The target is a prophage protein from Gammaproteobacteria. Its binding site combines helical surfaces with neighbouring loops and a little strand.

Target sequence: MISTLKFNELEKRVVALELALTSMQRKGSVPEGMALLTTLATEMGLSTCKAEELARNCGVMIVRHGNGHAVHEAKFREAALIIIKGAKRKYGSKYWYHPLIGKFTMSVRPQL

Starting nanobody: EVQLVESGGGLVQAGGSLRLSCVASGITIRTAFLAWYRQPPGNERDWVATIFSSNIGYADSVKGRFTVSRDNAKNTLYLQMNSLEPEDTATYYCWDLTNNIWGQGTLVTVSS

The two are predicted to dock like this:
């Protein structure tokens, strides 16, 4: 039997997911405050795979949307800019490194 | 100006528990972008967990065993470590990702 605190936490998560799903189905688009992961990945110059890793490792809300994902836009943007600002590149390499997401490439550097 | 001071490390038997503290000054724990990292002897630093506002992410190796929490009144971040294993032996660091400030670290030794 789960504790009252764990039950309430789970219930809040279920309600949040149901609301997000309903909004996506009704509008055919992402819910208010969310954005497609692919859109944000392209904007930040990251692969979709690395953008997903970033969201998960920073605990940014991520939900399924069609064949991909949607994420909390404001939180993702804030975390991504901090991580990209702190990323380092080895001399002569096309790869960047940040401890939180490892080795990655950036096709376009977002304005900081 | 930003300072992070870890404490609570020590020697513990395998299967035991330990709680680490990271006391912050110059930032507000409630809204900070912080992470726990650990450096096993002779190895590079490994990500353990990240807290960003109300969002928490964990490394797979610690999920279900480690829990991050904070006490806003004491401006302190905690890492509760349960079911400790010898491979959890490391110096544990608190890191402010926004300001790129690391604490001094606290050593955890898990004996078999």
């Amino acid at each position: 039997m789960i504790s009252t605190l764990k039950f309430n936490e789970l219930e809040k998560r279920v309600v949040a997911l149901e609301l997000a799903l309903t909004s996506m189905q009704r509008k055919g688009s992402v819910p208010e405050g969310m954005a497609l992961l692919t859109t944000l990945a392209t904007e930040m110059g990251l692969s979709t795979c690395k953008a997903e890793e970033l969201a998960r490792n920073c605990g940014v809300m991520i939900v399924r949307h069609g064949n991909g994902h949607a994420v909390h836009e404001a939180k993702f943007r804030e975390a991504a800019l901090i991580i990209i600002k702190g990323a380092k590149r080895k001399y002569g390499s096309k790869y960047w490194y940040h401890p939180l997401i490892g080795k990655f490439t950036m096709s376009v550097r977002p304005q900081l | 100006e930003v300072q992070l001071v870890e404490s609570g490390g020590g020697l513990v038997q395998a299967g035991g528990s330990l709680r680490l503290s990271c006391v912050a000054s110059g930032i507000t724990i409630r809204t900070a972008f912080l992470a726990w990292y650990r450096q096993p002897p002779g190895n590079e630093r490994d990500w353990v967990a990240t807290i960003f506002s109300s969002n928490i992410g964990y490394a797979d190796s610690v999920k279900g065993r480690f829990t991050v929490s904070r006490d806003n009144a004491k401006n302190t971040l905690y890492l509760q470590m349960n079911s400790l294993e010898p491979e959890d032996t490391a110096t544990y660091y608190c890191w402010d990702l926004t300001n790129n400030i690391w604490g001094q670290g606290t050593l955890v030794t898990v004996s078999s």

All structures and outcomes here are computed predictions, plausible but unverified by experiment. Residues are numbered sequentially along each chain, not by an antibody scheme. Every substitution is made in the parent, the best nanobody so far.

## Arginine at 95

What does p.Trp95Arg do in CDR3? It is predicted to weaken binding greatly. Trp95 rests against target His98 and Pro99, whereas the variant cannot be placed reliably. A flexible, charged side chain probably cannot replace a broad ring against these cyclic residues.

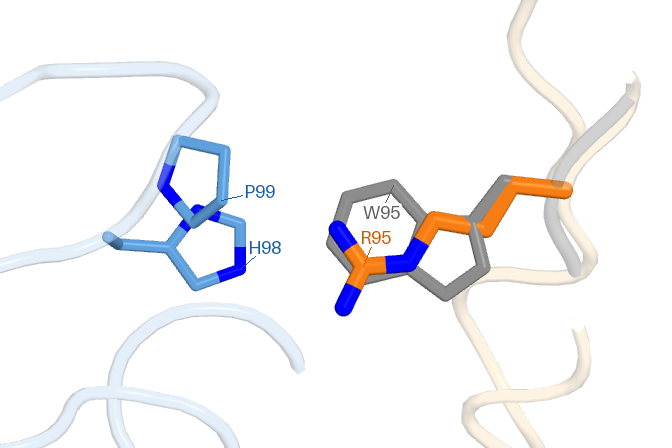
Substitution p.Trp95Arg, with the old side chain gray, the new one orange, and target His98 and Pro99 blue. These views use one predicted model apiece and draw its polar contacts as dashes; the text follows the consensus of the predictions, so the two can differ.

## Valine at 97

How does the smaller side chain of p.Leu97Val fare in CDR3? It scores above the parent and is carried forward. Leu97 only grazes target Ile82, His98 and Leu100. Val97 settles against Leu100, as binder Phe33 and Tyr37 now do too, suggesting that less bulk allows a closer fit.

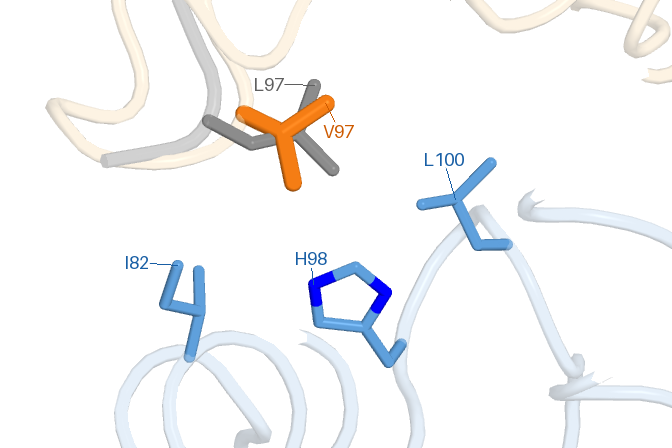
Substitution p.Leu97Val beside target Ile82, His98 and Leu100.

## Asparagine at 53

Does p.Ser53Asn in CDR2 help or hurt? It is expected to hurt. A hydrogen bond to target Lys75 gives way to one with Glu78, while binder Phe52 gains contact with target Ile82, and binder Asn55 with Lys75. These contacts do not explain the decline.

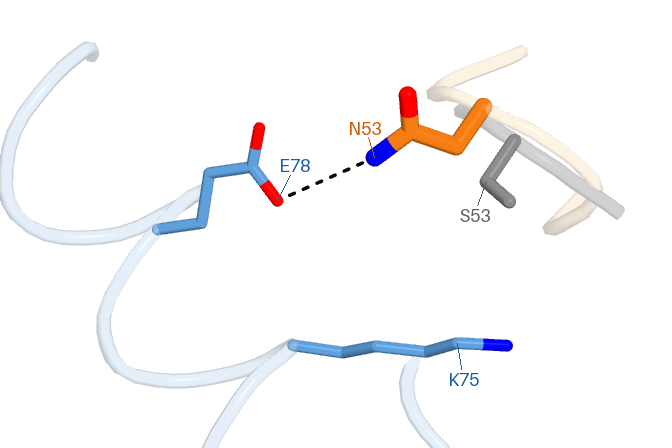
Substitution p.Ser53Asn with target Lys75 and Glu78.

## Tyrosine at 33

What follows when p.Phe33Tyr adds a hydroxyl in CDR1? The variant is expected to be a much weaker binder. Phe33 lies among target Cys58, Ala79, Ile82 and Leu100, and with tyrosine no dependable complex emerges. This largely nonpolar patch may offer the hydroxyl neither room nor a partner.

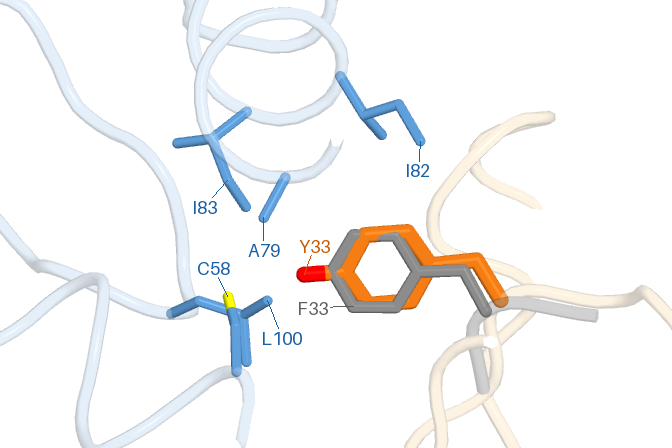
Substitution p.Phe33Tyr among target Cys58, Ala79, Ile82, Ile83 and Leu100.

## Positions 50, 57 and 95

How do p.Thr50Leu and p.Gly57Thr in CDR2 combine with p.Trp95Ile? They score far below the parent, leaving the binding arrangement uncertain. In the parent, Thr50 hydrogen-bonds to the target's Asn57 backbone and touches Cys58, Gly57 skims target Arg56 and Gly59, and Trp95 covers target His98, Pro99 and Leu100. A lost hydroxyl, crowding or a lost ring could each be responsible.

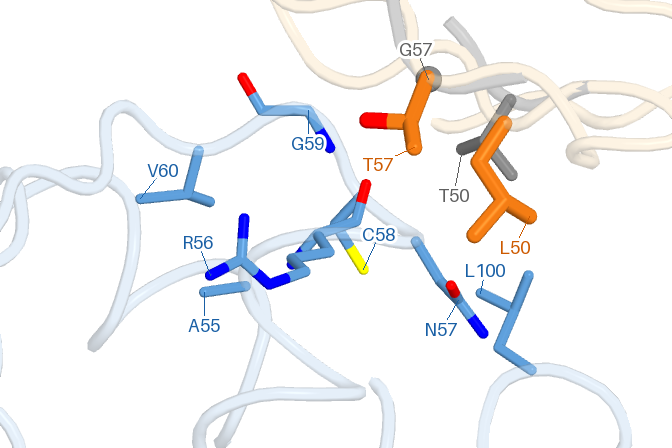
Substitutions p.Thr50Leu and p.Gly57Thr near target Arg56, Asn57, Cys58 and Gly59.

## Alanine at 53

Does removing a hydroxyl through p.Ser53Ala matter? The variant scores about level with the parent, which stays. The hydrogen bond to target Lys75 dwindles to a faint contact, so that bond seems to contribute little.

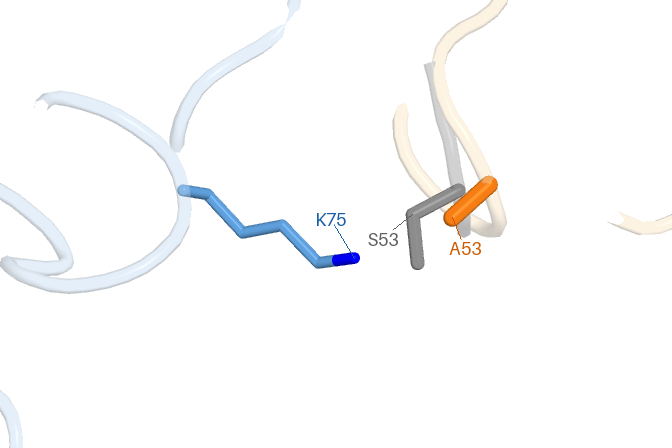
Substitution p.Ser53Ala beside target Lys75.

## Tryptophan at 52

What comes of enlarging a CDR2 ring with p.Phe52Trp? It is predicted to strengthen binding greatly, and the variant becomes the parent. Trp52 keeps phenylalanine's contacts with target Lys75, Glu78 and Ala79 and adds a hydrogen bond to the Cys58 backbone. Binder Ser54 and Asn55 also gain hydrogen bonds to Lys75, although binder Phe33 leaves target Leu100. Tryptophan probably suits this spot because it pairs a broad packing surface with a ring NH donor.

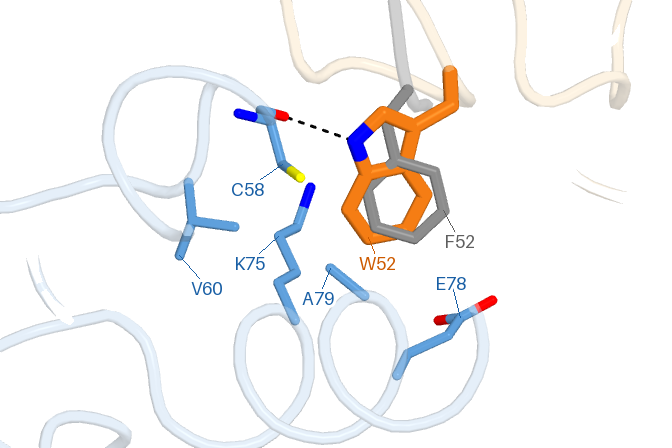
Substitution p.Phe52Trp with target Cys58, Val60, Lys75, Glu78 and Ala79.

## Alanine at 57

What is the effect of the methyl group added by p.Gly57Ala? It is expected to hurt badly. Gly57 hardly meets target Arg56 and Gly59, yet the variant has no trustworthy placement. The position may lack space for a side chain or need glycine's backbone freedom, and either would fit the earlier threonine variant.

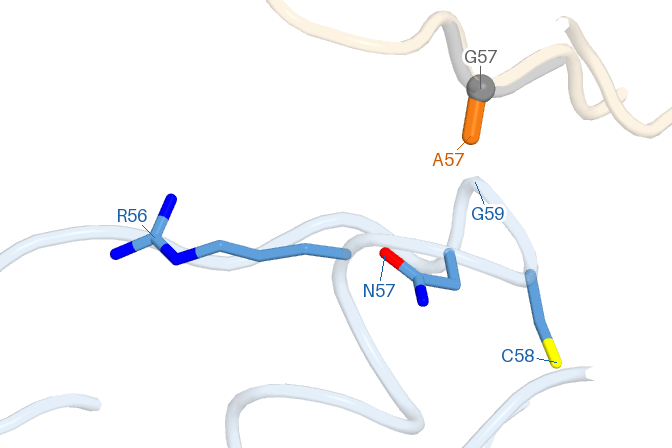
Substitution p.Gly57Ala near target Arg56, Asn57, Cys58 and Gly59.

## Positions 29, 54 and 98

Where do p.Ile29Val, p.Ser54Asp and p.Thr98Ile, one in each CDR, leave the design? It is expected to be a stronger binder, and all three are kept. Asp54 turns serine's hydrogen bond with target Lys75 into a salt bridge. Ile98 packs against target Ile82, which threonine only brushes, while position 29 makes no lasting target contact in either form. Charge pairing and nonpolar packing are both plausible contributors, but neither is isolated.

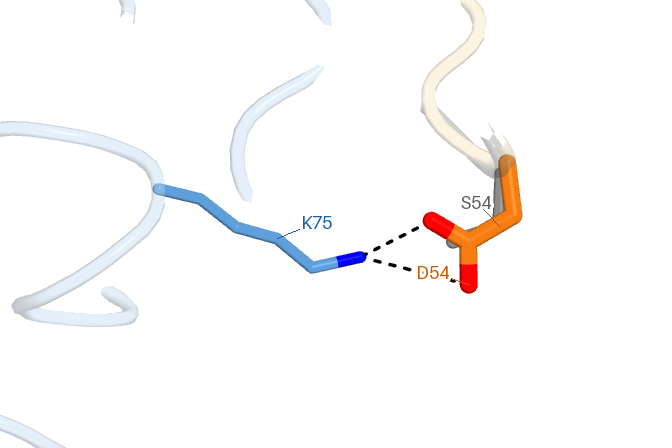
Substitution p.Ser54Asp beside target Lys75.

## Positions 52, 55 and 57

What happens to binding with p.Trp52Tyr, p.Asn55Phe and p.Gly57Ala? They are predicted to weaken it sharply, and the complex cannot be modelled with confidence. They remove the groups that hydrogen-bond to target Cys58 and Lys75. However, alanine at 57 scores very poorly alone, so little can be inferred about the other two.

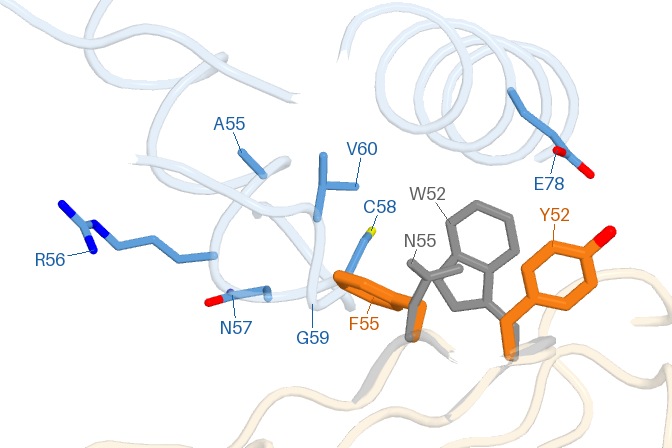
Substitutions p.Trp52Tyr and p.Asn55Phe near target Cys58, Gly59, Val60 and Glu78.

## Serine at 55

How does p.Asn55Ser compare with the parent? It scores about the same and is not adopted. Serine keeps the hydrogen bond to target Lys75 but loses asparagine's packing against Gly59 and Lys75. Binder Ser53 gains a bond to that lysine, perhaps compensating.

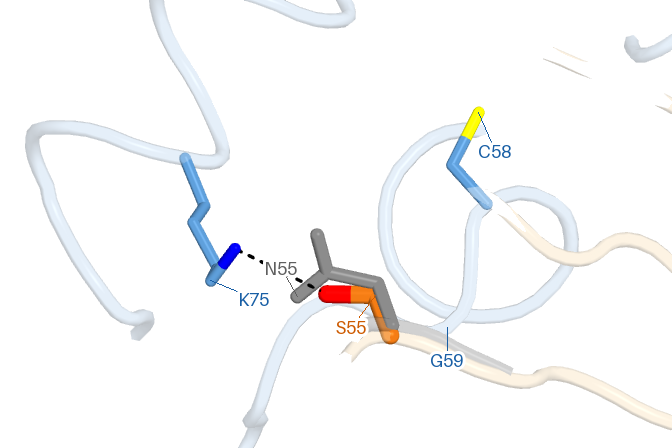
Substitution p.Asn55Ser with target Cys58, Gly59 and Lys75.

## Positions 33, 52 and 55

What do p.Phe33Met, p.Trp52Leu and p.Asn55Gln do together? The variant is expected to be a weaker binder. Met33 preserves contact with target Cys58 and Ile82. Leu52 touches target Glu78, Ala79 and Ile82, but loses Lys75 and cannot bond to the Cys58 backbone. Gln55 keeps its packing without the hydrogen bond to Lys75, and binder Tyr37 loses its bond to the target's Leu100 backbone. The missing hydrogen bonds may account for the decline.

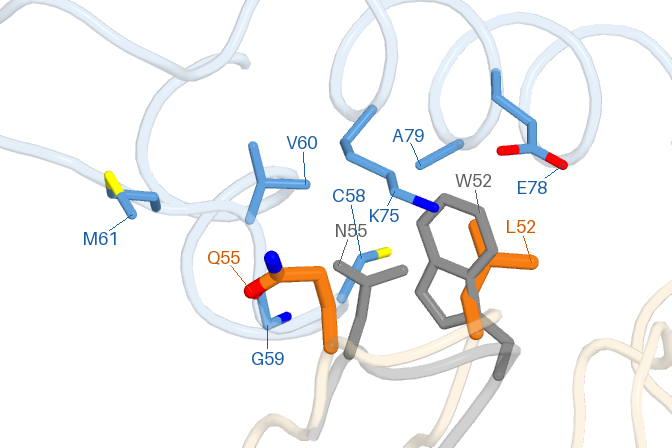
Substitutions p.Trp52Leu and p.Asn55Gln among target Cys58, Gly59, Lys75, Glu78 and Ala79.

## Positions 50, 52 and 55

How does the site receive p.Thr50His, p.Trp52Arg and p.Asn55Lys? The trio scores far below the parent, with no reliable bound arrangement. The original residues hydrogen-bond to target Asn57, Cys58 and Lys75, respectively. Losing those bonds, or bringing positive charge near Lys75, could be the cause.

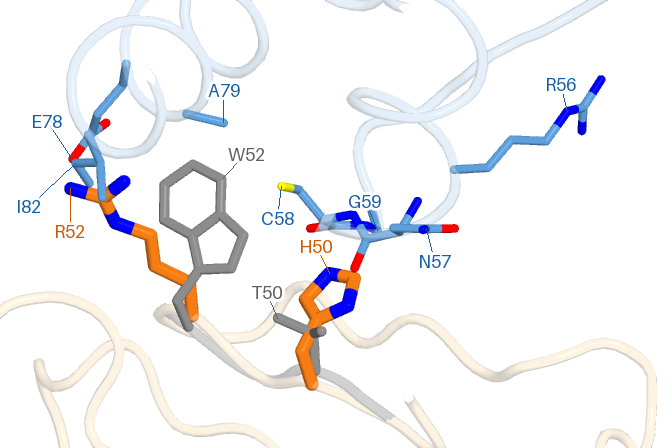
Substitutions p.Trp52Arg and p.Thr50His near target Asn57, Cys58, Glu78, Ala79 and Ile82.

## Arginine at 52

What about p.Trp52Arg alone? It is predicted to weaken binding severely, so it could by itself explain the preceding result. Arginine might in principle pair with target Glu78, but no convincing complex forms in the model. It probably cannot reproduce tryptophan's packing across target Lys75, Glu78 and Ala79.

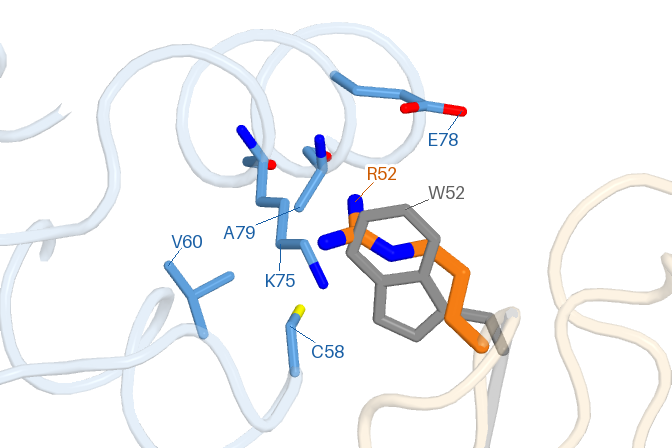
Substitution p.Trp52Arg with target Cys58, Val60, Lys75, Glu78 and Ala79.

## Proline at 97

Which way does p.Val97Pro move the design? It is expected to hurt greatly. Val97 sits against target Leu100, while the variant's position on the target is unresolved. Proline restricts the backbone and lacks an amide hydrogen, so it may distort CDR3.

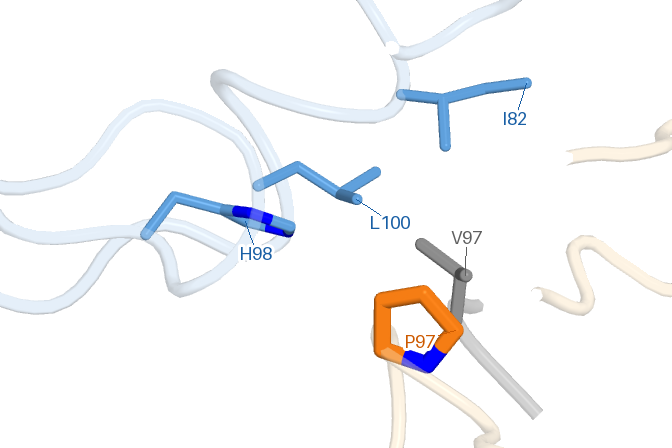
Substitution p.Val97Pro beside target Ile82, His98 and Leu100.

## Serine at 56

Does p.Ile56Ser in CDR2 make a difference? It scores below the parent. Both residues only graze target Gly59, so the contacts offer no explanation. Isoleucine may help support the loop's own shape.

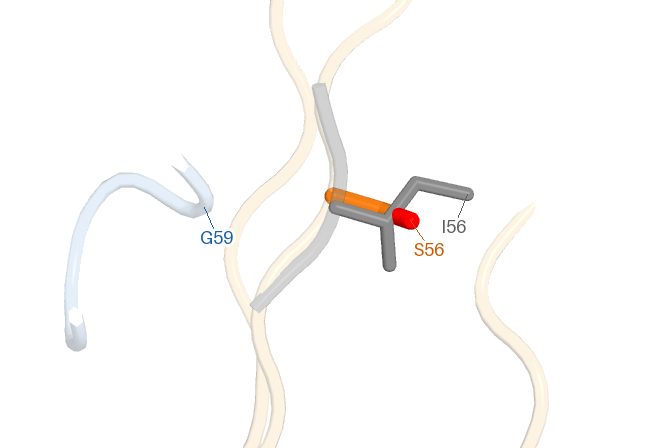
Substitution p.Ile56Ser near target Gly59.

## Positions 33, 54 and 55

What results from p.Phe33Met, p.Asp54Asn and p.Asn55Gln? Predicted binding is essentially unchanged, and the parent stays. Met33 still meets target Cys58 and Ile82. Asn54 loses the salt bridge to target Lys75, and Gln55 shifts its hydrogen bond from Lys75 to the target's Gly59 backbone. A new bond from binder Ser53 to Lys75 may offset this. Since Met33 and Gln55 are tolerated here, Leu52 is the likeliest cause of their earlier combination's decline.

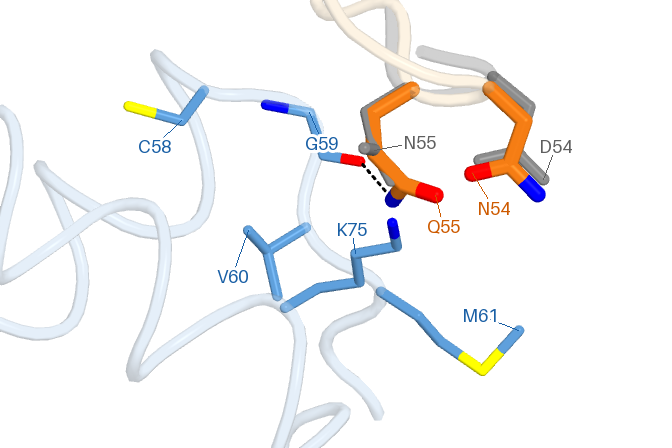
Substitutions p.Asn55Gln and p.Asp54Asn with target Cys58, Gly59, Val60, Met61 and Lys75.

## What the target wants

The best design carries p.Ile29Val, p.Phe52Trp, p.Ser54Asp, p.Leu97Val and p.Thr98Ile, and is expected to be a much stronger binder than the starting nanobody.

Its sequence: EVQLVESGGGLVQAGGSLRLSCVASGITVRTAFLAWYRQPPGNERDWVATIWSDNIGYADSVKGRFTVSRDNAKNTLYLQMNSLEPEDTATYYCWDVINNIWGQGTLVTVSS

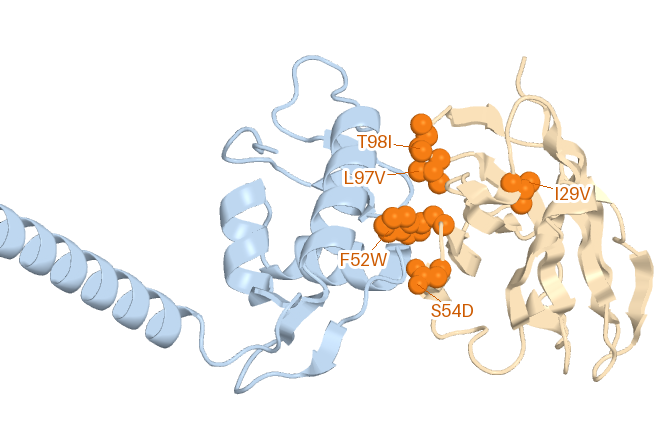
The final complex, with the target pale blue, the binder pale orange and side chains that differ from the start as orange spheres.

The predictions favor nonpolar packing secured by hydrogen bonds to the target's backbone. Binder Trp52 supplies both, lying on the helix bearing Lys75, Glu78 and Ala79 while bonding to Cys58. Binder Trp95, compact Val97 and framework Tyr37 and Trp47 cover the target's His98 to Leu100 stretch, and binder Thr50 bonds to the Asn57 backbone. Target Ile82 is met by Ile98 and a nonpolar residue at 33, phenylalanine or possibly methionine.

Around target Lys75, the predictions favor polar or acidic residues at binder positions 54 and 55, with some latitude in their identity. They also favor keeping binder Ile56 and Gly57, and avoiding arginine at 52 or 95, tyrosine at 33, asparagine at 53 and proline at 97.